Substitutions in a minibinder against the biotin attachment protein from Dictyoglomus

The target is the biotin attachment protein from Dictyoglomus, with the sequence: MVKNIVMPKVSDVMENGTVTTWLKKEGEKIQKGEPLLEIEVEKAIMEIESEYDGYLRKILVKEGETVPVGTVLAYVTDTLDEEIPE

The starting binder is: DEEERIIRAFARRRSRETGLPEELVVDVFRFMLRFNRRRGMILDLDIIRDLLADPYIFRVFLRMYRRYVAR

Modelled complex:
């Protein structure tokens, strides 16, 4: 099953966030609670943790890109052989 | 110094609001400053104070602090 990592709303006033660093690579196994990336919001950088166990399959938003809250940042699947959206 | 005074004033207030030890709040505040400064962010103390006043953002930095420092 494909699960989405989305740009989280980390404050009431947040509209956009910037991906600054991915801490995991495509194909890497991840656990719930594990740091996946750092984002910049309101001039401060913070870590975003995985909500899922699984595999980080595809990164859709690259380092340096600013996107709205709710934008899909990456796909996570239970296994490496699952199909993922284009 | 002025930074220490600002951090302590915030921590005292936050400690009263949340029940967390004042020293823990000081440590989280300093951790957030250090974490961001090493990444090249130019952080005004007023900005950090306002951000950490948000309970969700504070919780994010508290979890980060526990992950990297308090172990």

All structures, and every gain or loss in binding, are computational predictions that no experiment has confirmed.

The first mutant changes binder valine 25 to alanine and is predicted to bind better. Neither side chain at this helix 2 position steadily touches the target. Elsewhere, binder Ile47, Leu51 and Asp54 gain contacts with target Lys43, Ala44 and Ser11, respectively, so the smaller residue may let the helices settle differently. This mutant becomes the incumbent, the design on which further substitutions are made.

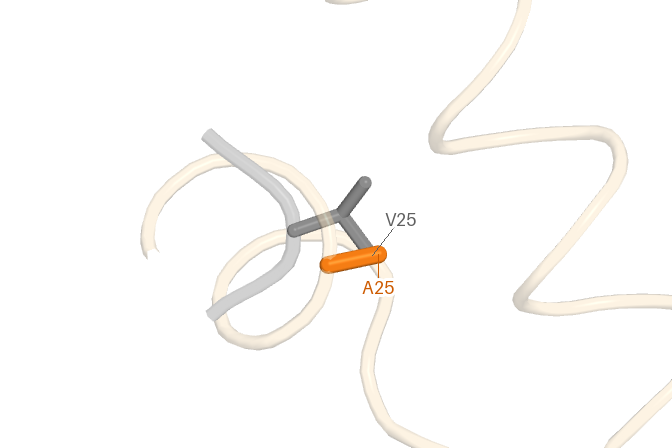
Valine 25 to alanine, with the old side chain gray and the new orange; target residues, blue in close-ups, are too distant to appear. Here and below, any dashes link polar atoms that lie close in one sampled model; the description keeps to bonds found in a majority of the models.

Changing methionine 41 to tyrosine is expected to reduce affinity greatly. In this binder loop, methionine rests against target Glu40, Lys43 and Ile45. Tyrosine keeps those partners, reaches Ala44 and hydrogen bonds to Glu40, but binder Asn36 loses its packing against target Ile45. The bulky ring may disturb its neighbors despite adding contacts.

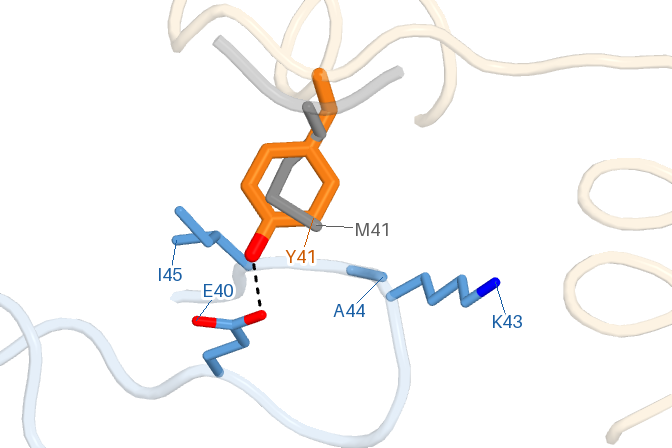
Methionine 41 to tyrosine, beside target Glu40, Lys43, Ala44 and Ile45.

A mutant combining asparagine 36 to valine with tyrosine 68 to asparagine is predicted to bind far worse. In the incumbent, Asn36 on helix 2 hydrogen bonds to the backbone of target Ile45, and Tyr68 on helix 4 to target Glu47. The mutant cannot be placed reliably. Valine's lack of a polar side chain is a plausible cause, though either substitution could be responsible.

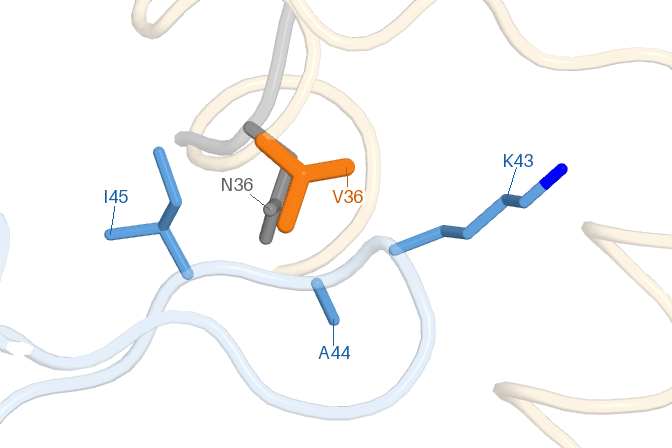
Asparagine 36 to valine, overlaid on the incumbent's pose near target Lys43, Ala44 and Ile45.

Phenylalanine 35 to leucine is expected to hurt severely. The helix 2 ring lies against target Ile45, and with leucine no dependable binding mode emerges. Since both residues are hydrophobic, the ring's size or flat shape probably matters.

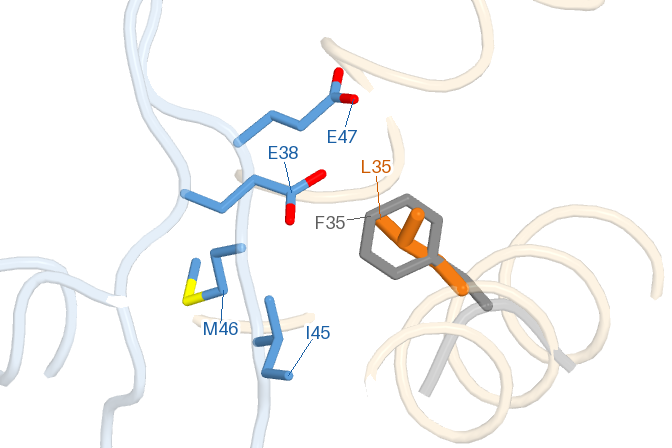
Phenylalanine 35 to leucine, with target Glu38, Ile45, Met46 and Glu47.

Together, asparagine 36 to glycine and arginine 67 to glutamine are expected to reduce affinity sharply. Glycine removes the side chain that bonds to the target backbone and may loosen helix 2. On helix 4, neutral glutamine cannot replace arginine's salt bridges to target Glu47 and Glu49. The mutant's placement is uncertain, and these effects cannot be separated.

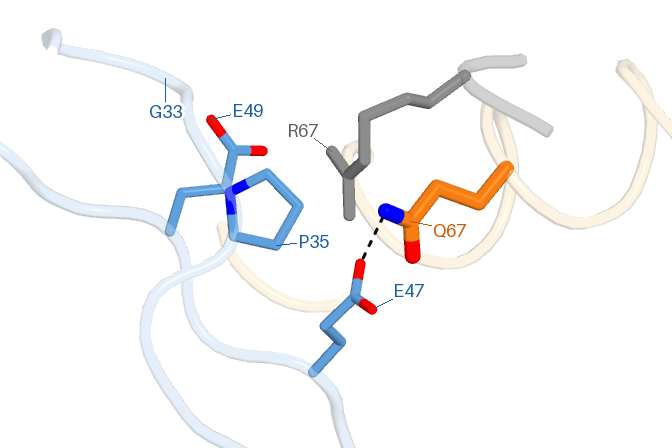
Arginine 67 to glutamine, with target Gly33, Pro35, Glu47 and Glu49.

With leucine 43 to isoleucine and phenylalanine 61 to serine, the design is predicted to bind much worse. Binder loop position 43 gives up only a glancing contact with target Lys43, whereas helix 4 loses the ring that covers target Met46. That hydrophobic loss seems the likelier cause, although it is not tested alone.

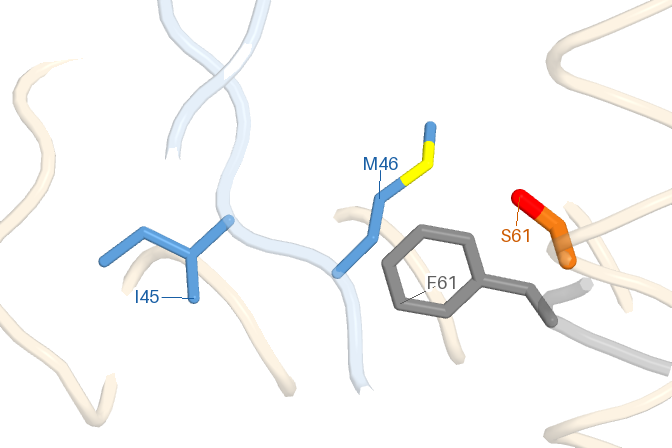
Phenylalanine 61 to serine, near target Ile45 and Met46.

Pairing phenylalanine 61 to leucine with arginine 63 to asparagine is expected to hurt. Neither new helix 4 residue holds a steady contact, so the ring's packing against target Met46 and the arginine's salt bridge to target Glu49 both disappear. The replacements may simply be too short.

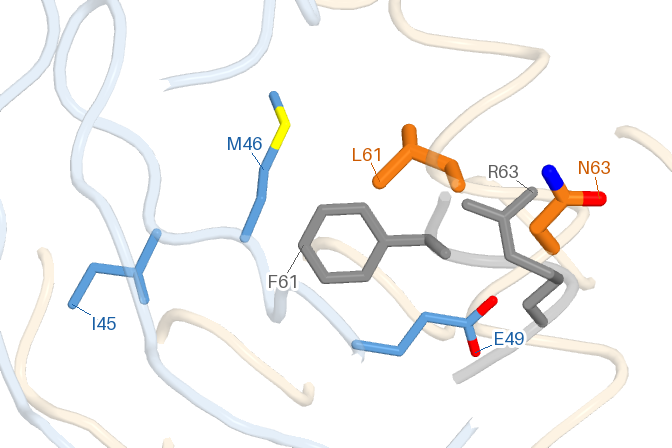
Phenylalanine 61 to leucine and arginine 63 to asparagine, with target Ile45, Met46 and Glu49.

Changing phenylalanine 35 to histidine is expected to reduce affinity. Histidine hydrogen bonds to the backbone of target Ile45 instead of packing against the residue, and binder Asn36 also loses its packing there. A polar ring appears to be a poor substitute on this hydrophobic patch.

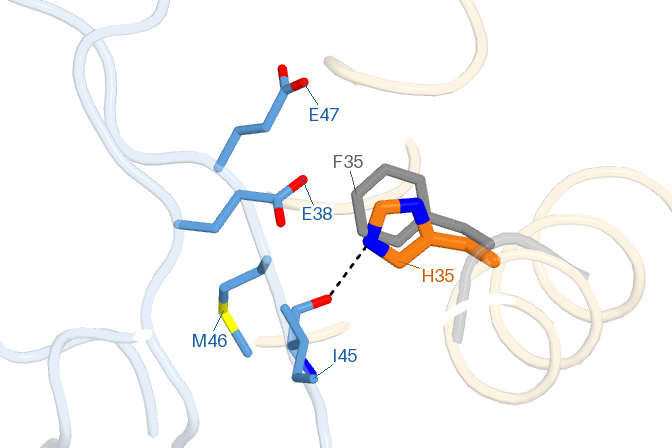
Phenylalanine 35 to histidine, with target Glu38, Ile45, Met46 and Glu47.

Methionine 41 to valine, together with isoleucine 47 to aspartate, is expected to enhance affinity. The smaller loop residue retains only target Ile45 as a partner. On helix 3, aspartate preserves isoleucine's contact with target Lys43 and adds a salt bridge to it. Charge pairing is a plausible explanation, though valine may contribute. Both substitutions enter the incumbent.

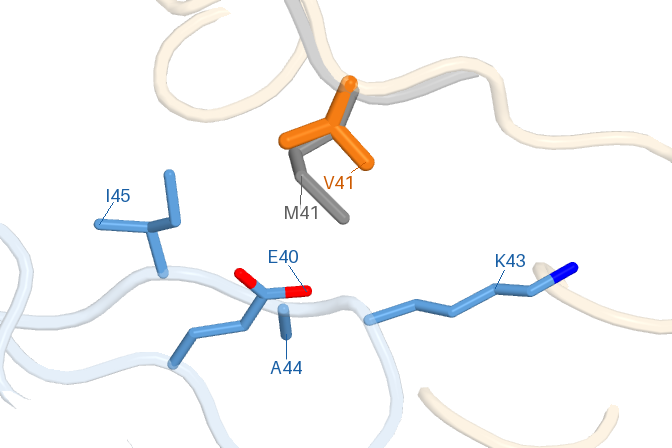
Methionine 41 to valine, beside target Glu40, Lys43, Ala44 and Ile45.

The aspartate 47 to histidine mutant is predicted to bind worse. Histidine still lies against target Lys43 but forms no salt bridge. This single substitution supports the inference that negative charge is useful here.

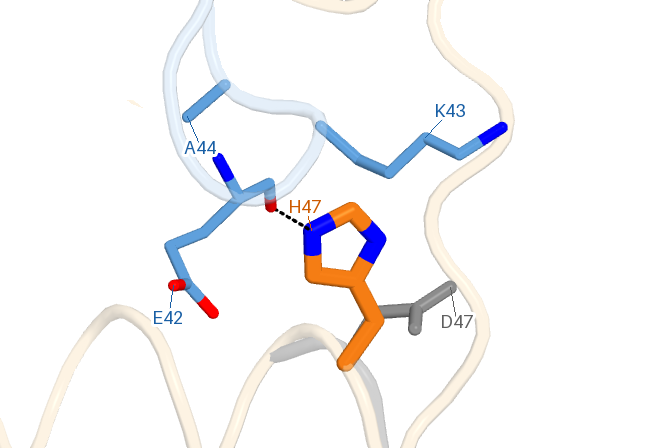
Aspartate 47 to histidine, near target Glu42, Lys43 and Ala44.

Combining valine 60 to alanine with arginine 67 to lysine is expected to hurt. On helix 4, valine contacts target Val10 and Met46, while alanine only grazes Met46. Lysine forms salt bridges with target Glu47 and Glu49 but loses arginine's contact with Pro35. With the charge preserved, poorer packing at either position may explain the decline.

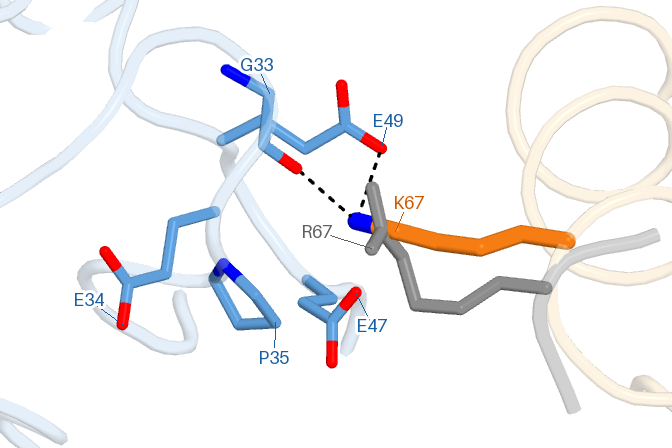
Arginine 67 to lysine, with target Gly33, Pro35, Glu47 and Glu49.

Tyrosine 56 to glycine and valine 69 to leucine, both on helix 4, are jointly expected to help. Tyrosine leans on target Ser11 and Asp12, whereas glycine just brushes Val10; binder position 69 has no lasting contact either way. Binder Phe35 now reaches target Glu47, and binder Ile57 reaches target Met46, although some contacts with target loops vanish. The binder may sit better against the strand carrying those residues. Both substitutions are carried forward.

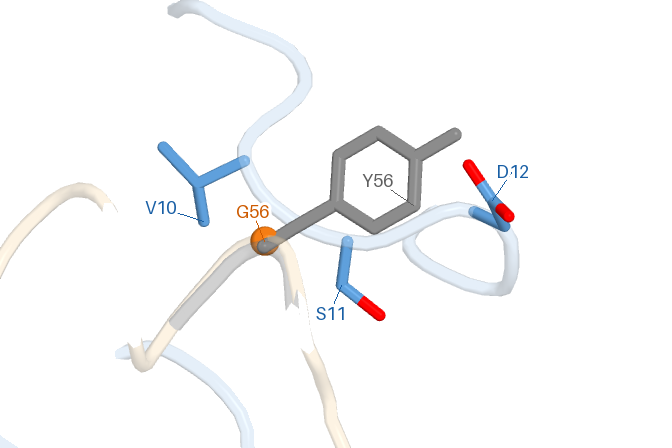
Tyrosine 56 to glycine, near target Val10, Ser11 and Asp12.

A mutant carrying asparagine 36 to phenylalanine and arginine 39 to alanine is predicted to bind far worse. It strips helix 2 of the groups that hydrogen bond to the target Ile45 backbone and pair with target Glu38, and no reliable complex emerges. These polar anchors may help orient the helix.

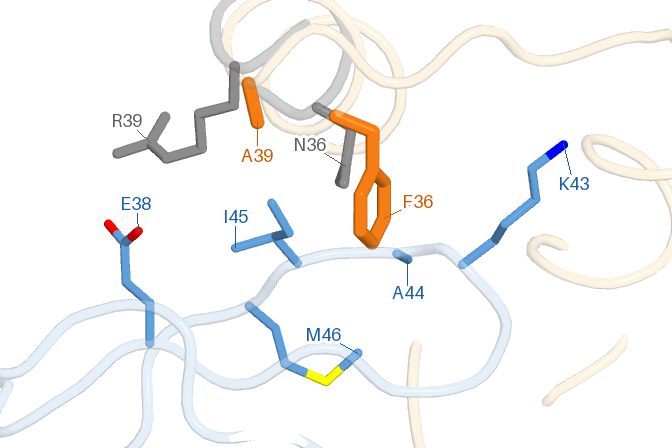
Asparagine 36 to phenylalanine and arginine 39 to alanine, overlaid on the incumbent's pose near target Glu38, Ala44 and Ile45.

Phenylalanine 35 to leucine, now with leucine 43 to aspartate, is expected to reduce affinity greatly. The aspartate forms a salt bridge with target Lys43, but binder Leu35 loses the ring's contacts with target Ile45 and Glu47. Given the earlier result for Leu35 alone, the missing ring probably dominates.

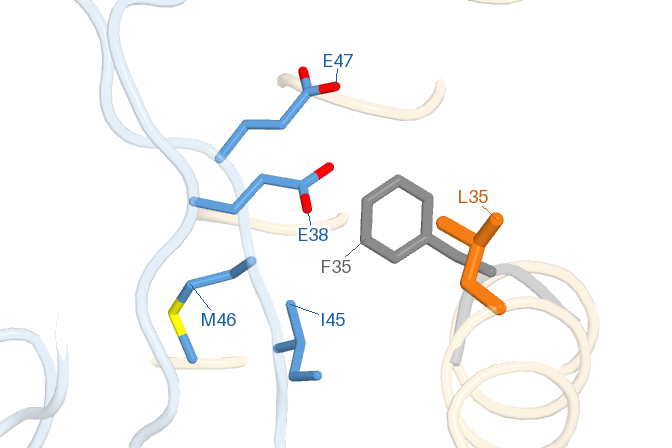
Phenylalanine 35 to leucine, beside target Glu38, Ile45, Met46 and Glu47.

Changing isoleucine 57 to glutamine and arginine 63 to glutamine is expected to hurt badly. On helix 4, Gln57 still touches target Met46 and gains a backbone hydrogen bond with Val10, but both it and binder Leu51 lose contact with target Glu42. Binder Gln63 hydrogen bonds to target Glu49, which the incumbent's arginine only skims. The new bonds apparently fail to offset lost hydrophobic packing or positive charge.

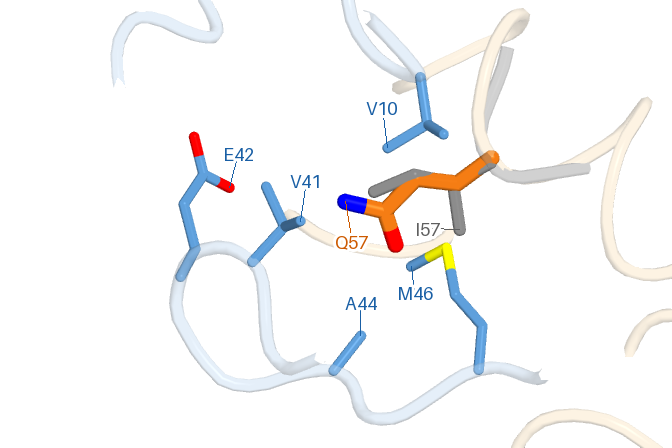
Isoleucine 57 to glutamine, with target Val10, Glu42 and Met46.

Arginine 14 to histidine is expected to leave affinity about the same. Neither residue at this helix 1 position engages the target, which fits the neutral result. The incumbent stays.

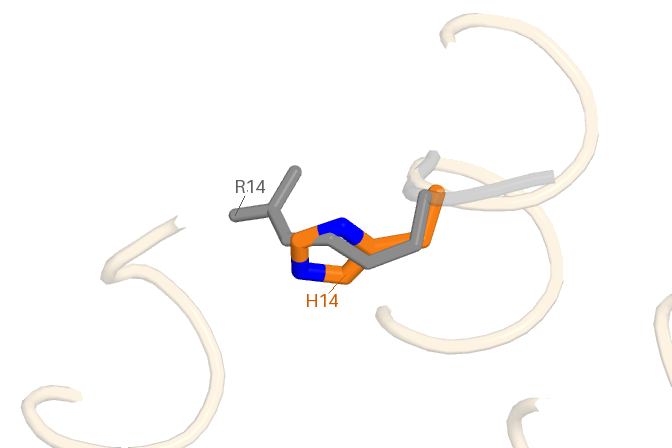
Arginine 14 to histidine, with no target residue near enough to draw.

The aspartate 54 to tryptophan mutant is predicted to bind worse. This loop aspartate hydrogen bonds to target Ser11 but lies near the like-charged Glu42. Tryptophan keeps a bond to Ser11, adds one to the Val10 backbone and spreads over target Val10, Val41 and Met46. However, binder Leu51, Ile57 and Val60 lose contacts with target Glu42, Met46 and Val10, respectively, suggesting that the large ring displaces existing packing.

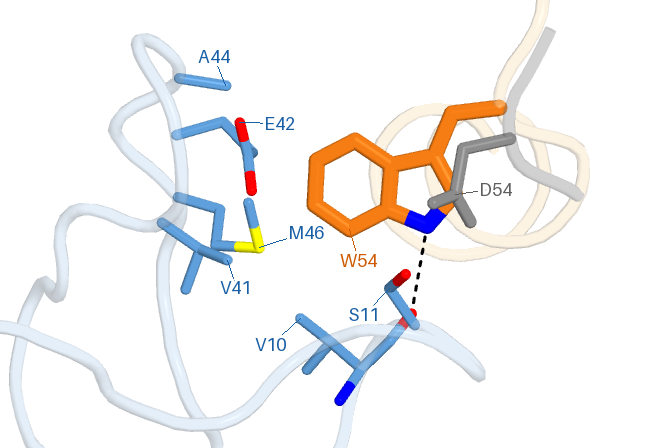
Aspartate 54 to tryptophan, with target Val10, Ser11, Val41, Glu42 and Met46.

Arginine 39 to isoleucine plus aspartate 47 to leucine is expected to reduce affinity steeply. These hydrophobic residues cannot maintain the salt bridges to target Glu38 and Lys43, and the mutant has no well-defined position on the target. The lost charge pairing is a likely cause, with each substitution's share unknown.

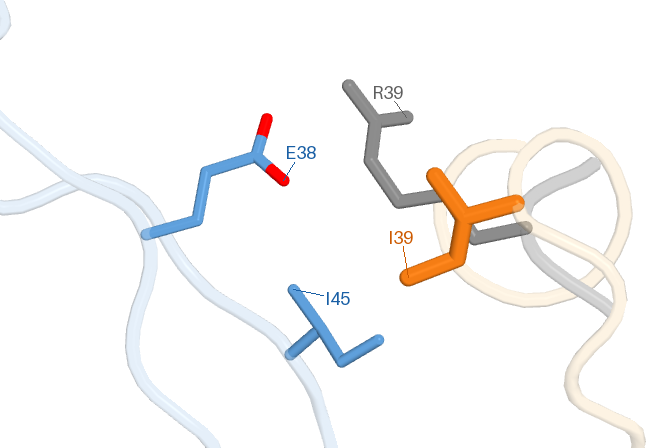
Arginine 39 to isoleucine, overlaid on the incumbent's pose near target Glu38 and Ile45.

With glutamate 17 to valine, the design is predicted to bind about as well as the incumbent. This helix 1 position makes no persistent target contact before or after, and the substitution is not kept.

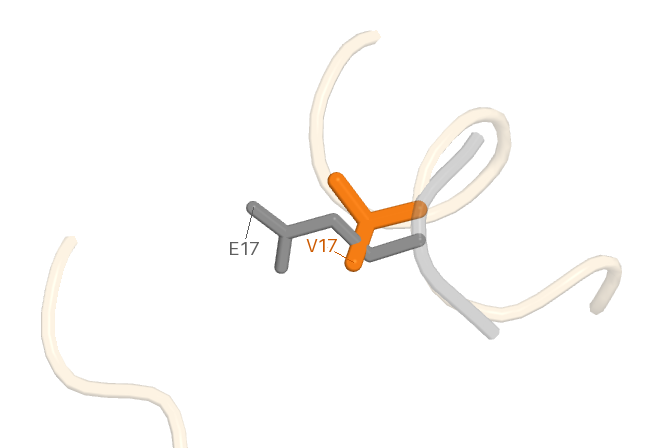
Glutamate 17 to valine, with no target residue close enough to show.

The best design overall carries valine 25 to alanine, methionine 41 to valine, isoleucine 47 to aspartate, tyrosine 56 to glycine and valine 69 to leucine. It is predicted to bind far better than the starting binder, with a confidently modelled interface. Its sequence is: DEEERIIRAFARRRSRETGLPEELAVDVFRFMLRFNRRRGVILDLDDIRDLLADPGIFRVFLRMYRRYLAR

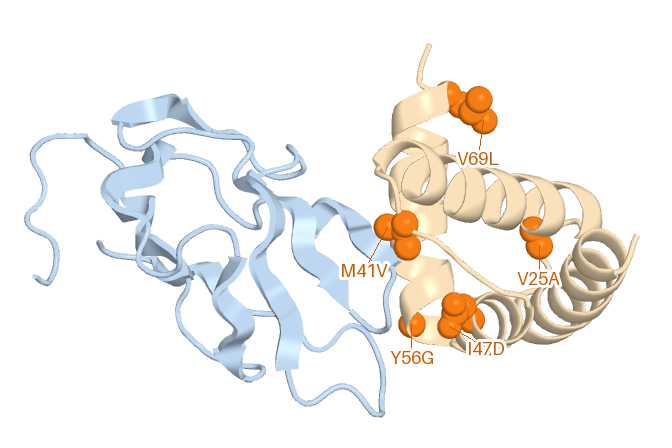
The final complex, with the target pale blue, the binder pale orange and side chains that differ from the start as orange spheres.

The predictions favor a binder that covers target Ile45 and Met46 with hydrophobic side chains. Binder Phe35, preferred over leucine or histidine, joins a compact Val41 at the former, while Ile57, Val60, Phe61 and Met64 surround the latter. Binder Leu51 extends the packing to target Glu42 and Ala44. Around this patch, the favored residues are polar and complementary: binder Asn36 for the target Ile45 backbone, Arg39 for target Glu38, Asp47 for target Lys43, and Arg67 for target Glu47 and Glu49. Support for binder positions 36, 39, 57, 60, 61 and 67 comes from paired substitutions, and for 51 and 64 from contacts alone.

The predictions disfavor shrinking the hydrophobic anchors, trading their packing for hydrogen bonds, removing the salt bridges, or placing bulky rings at binder loop positions 41 and 54. Away from the target, they favor alanine over valine at binder position 25 and are indifferent to the substitutions tried on helix 1.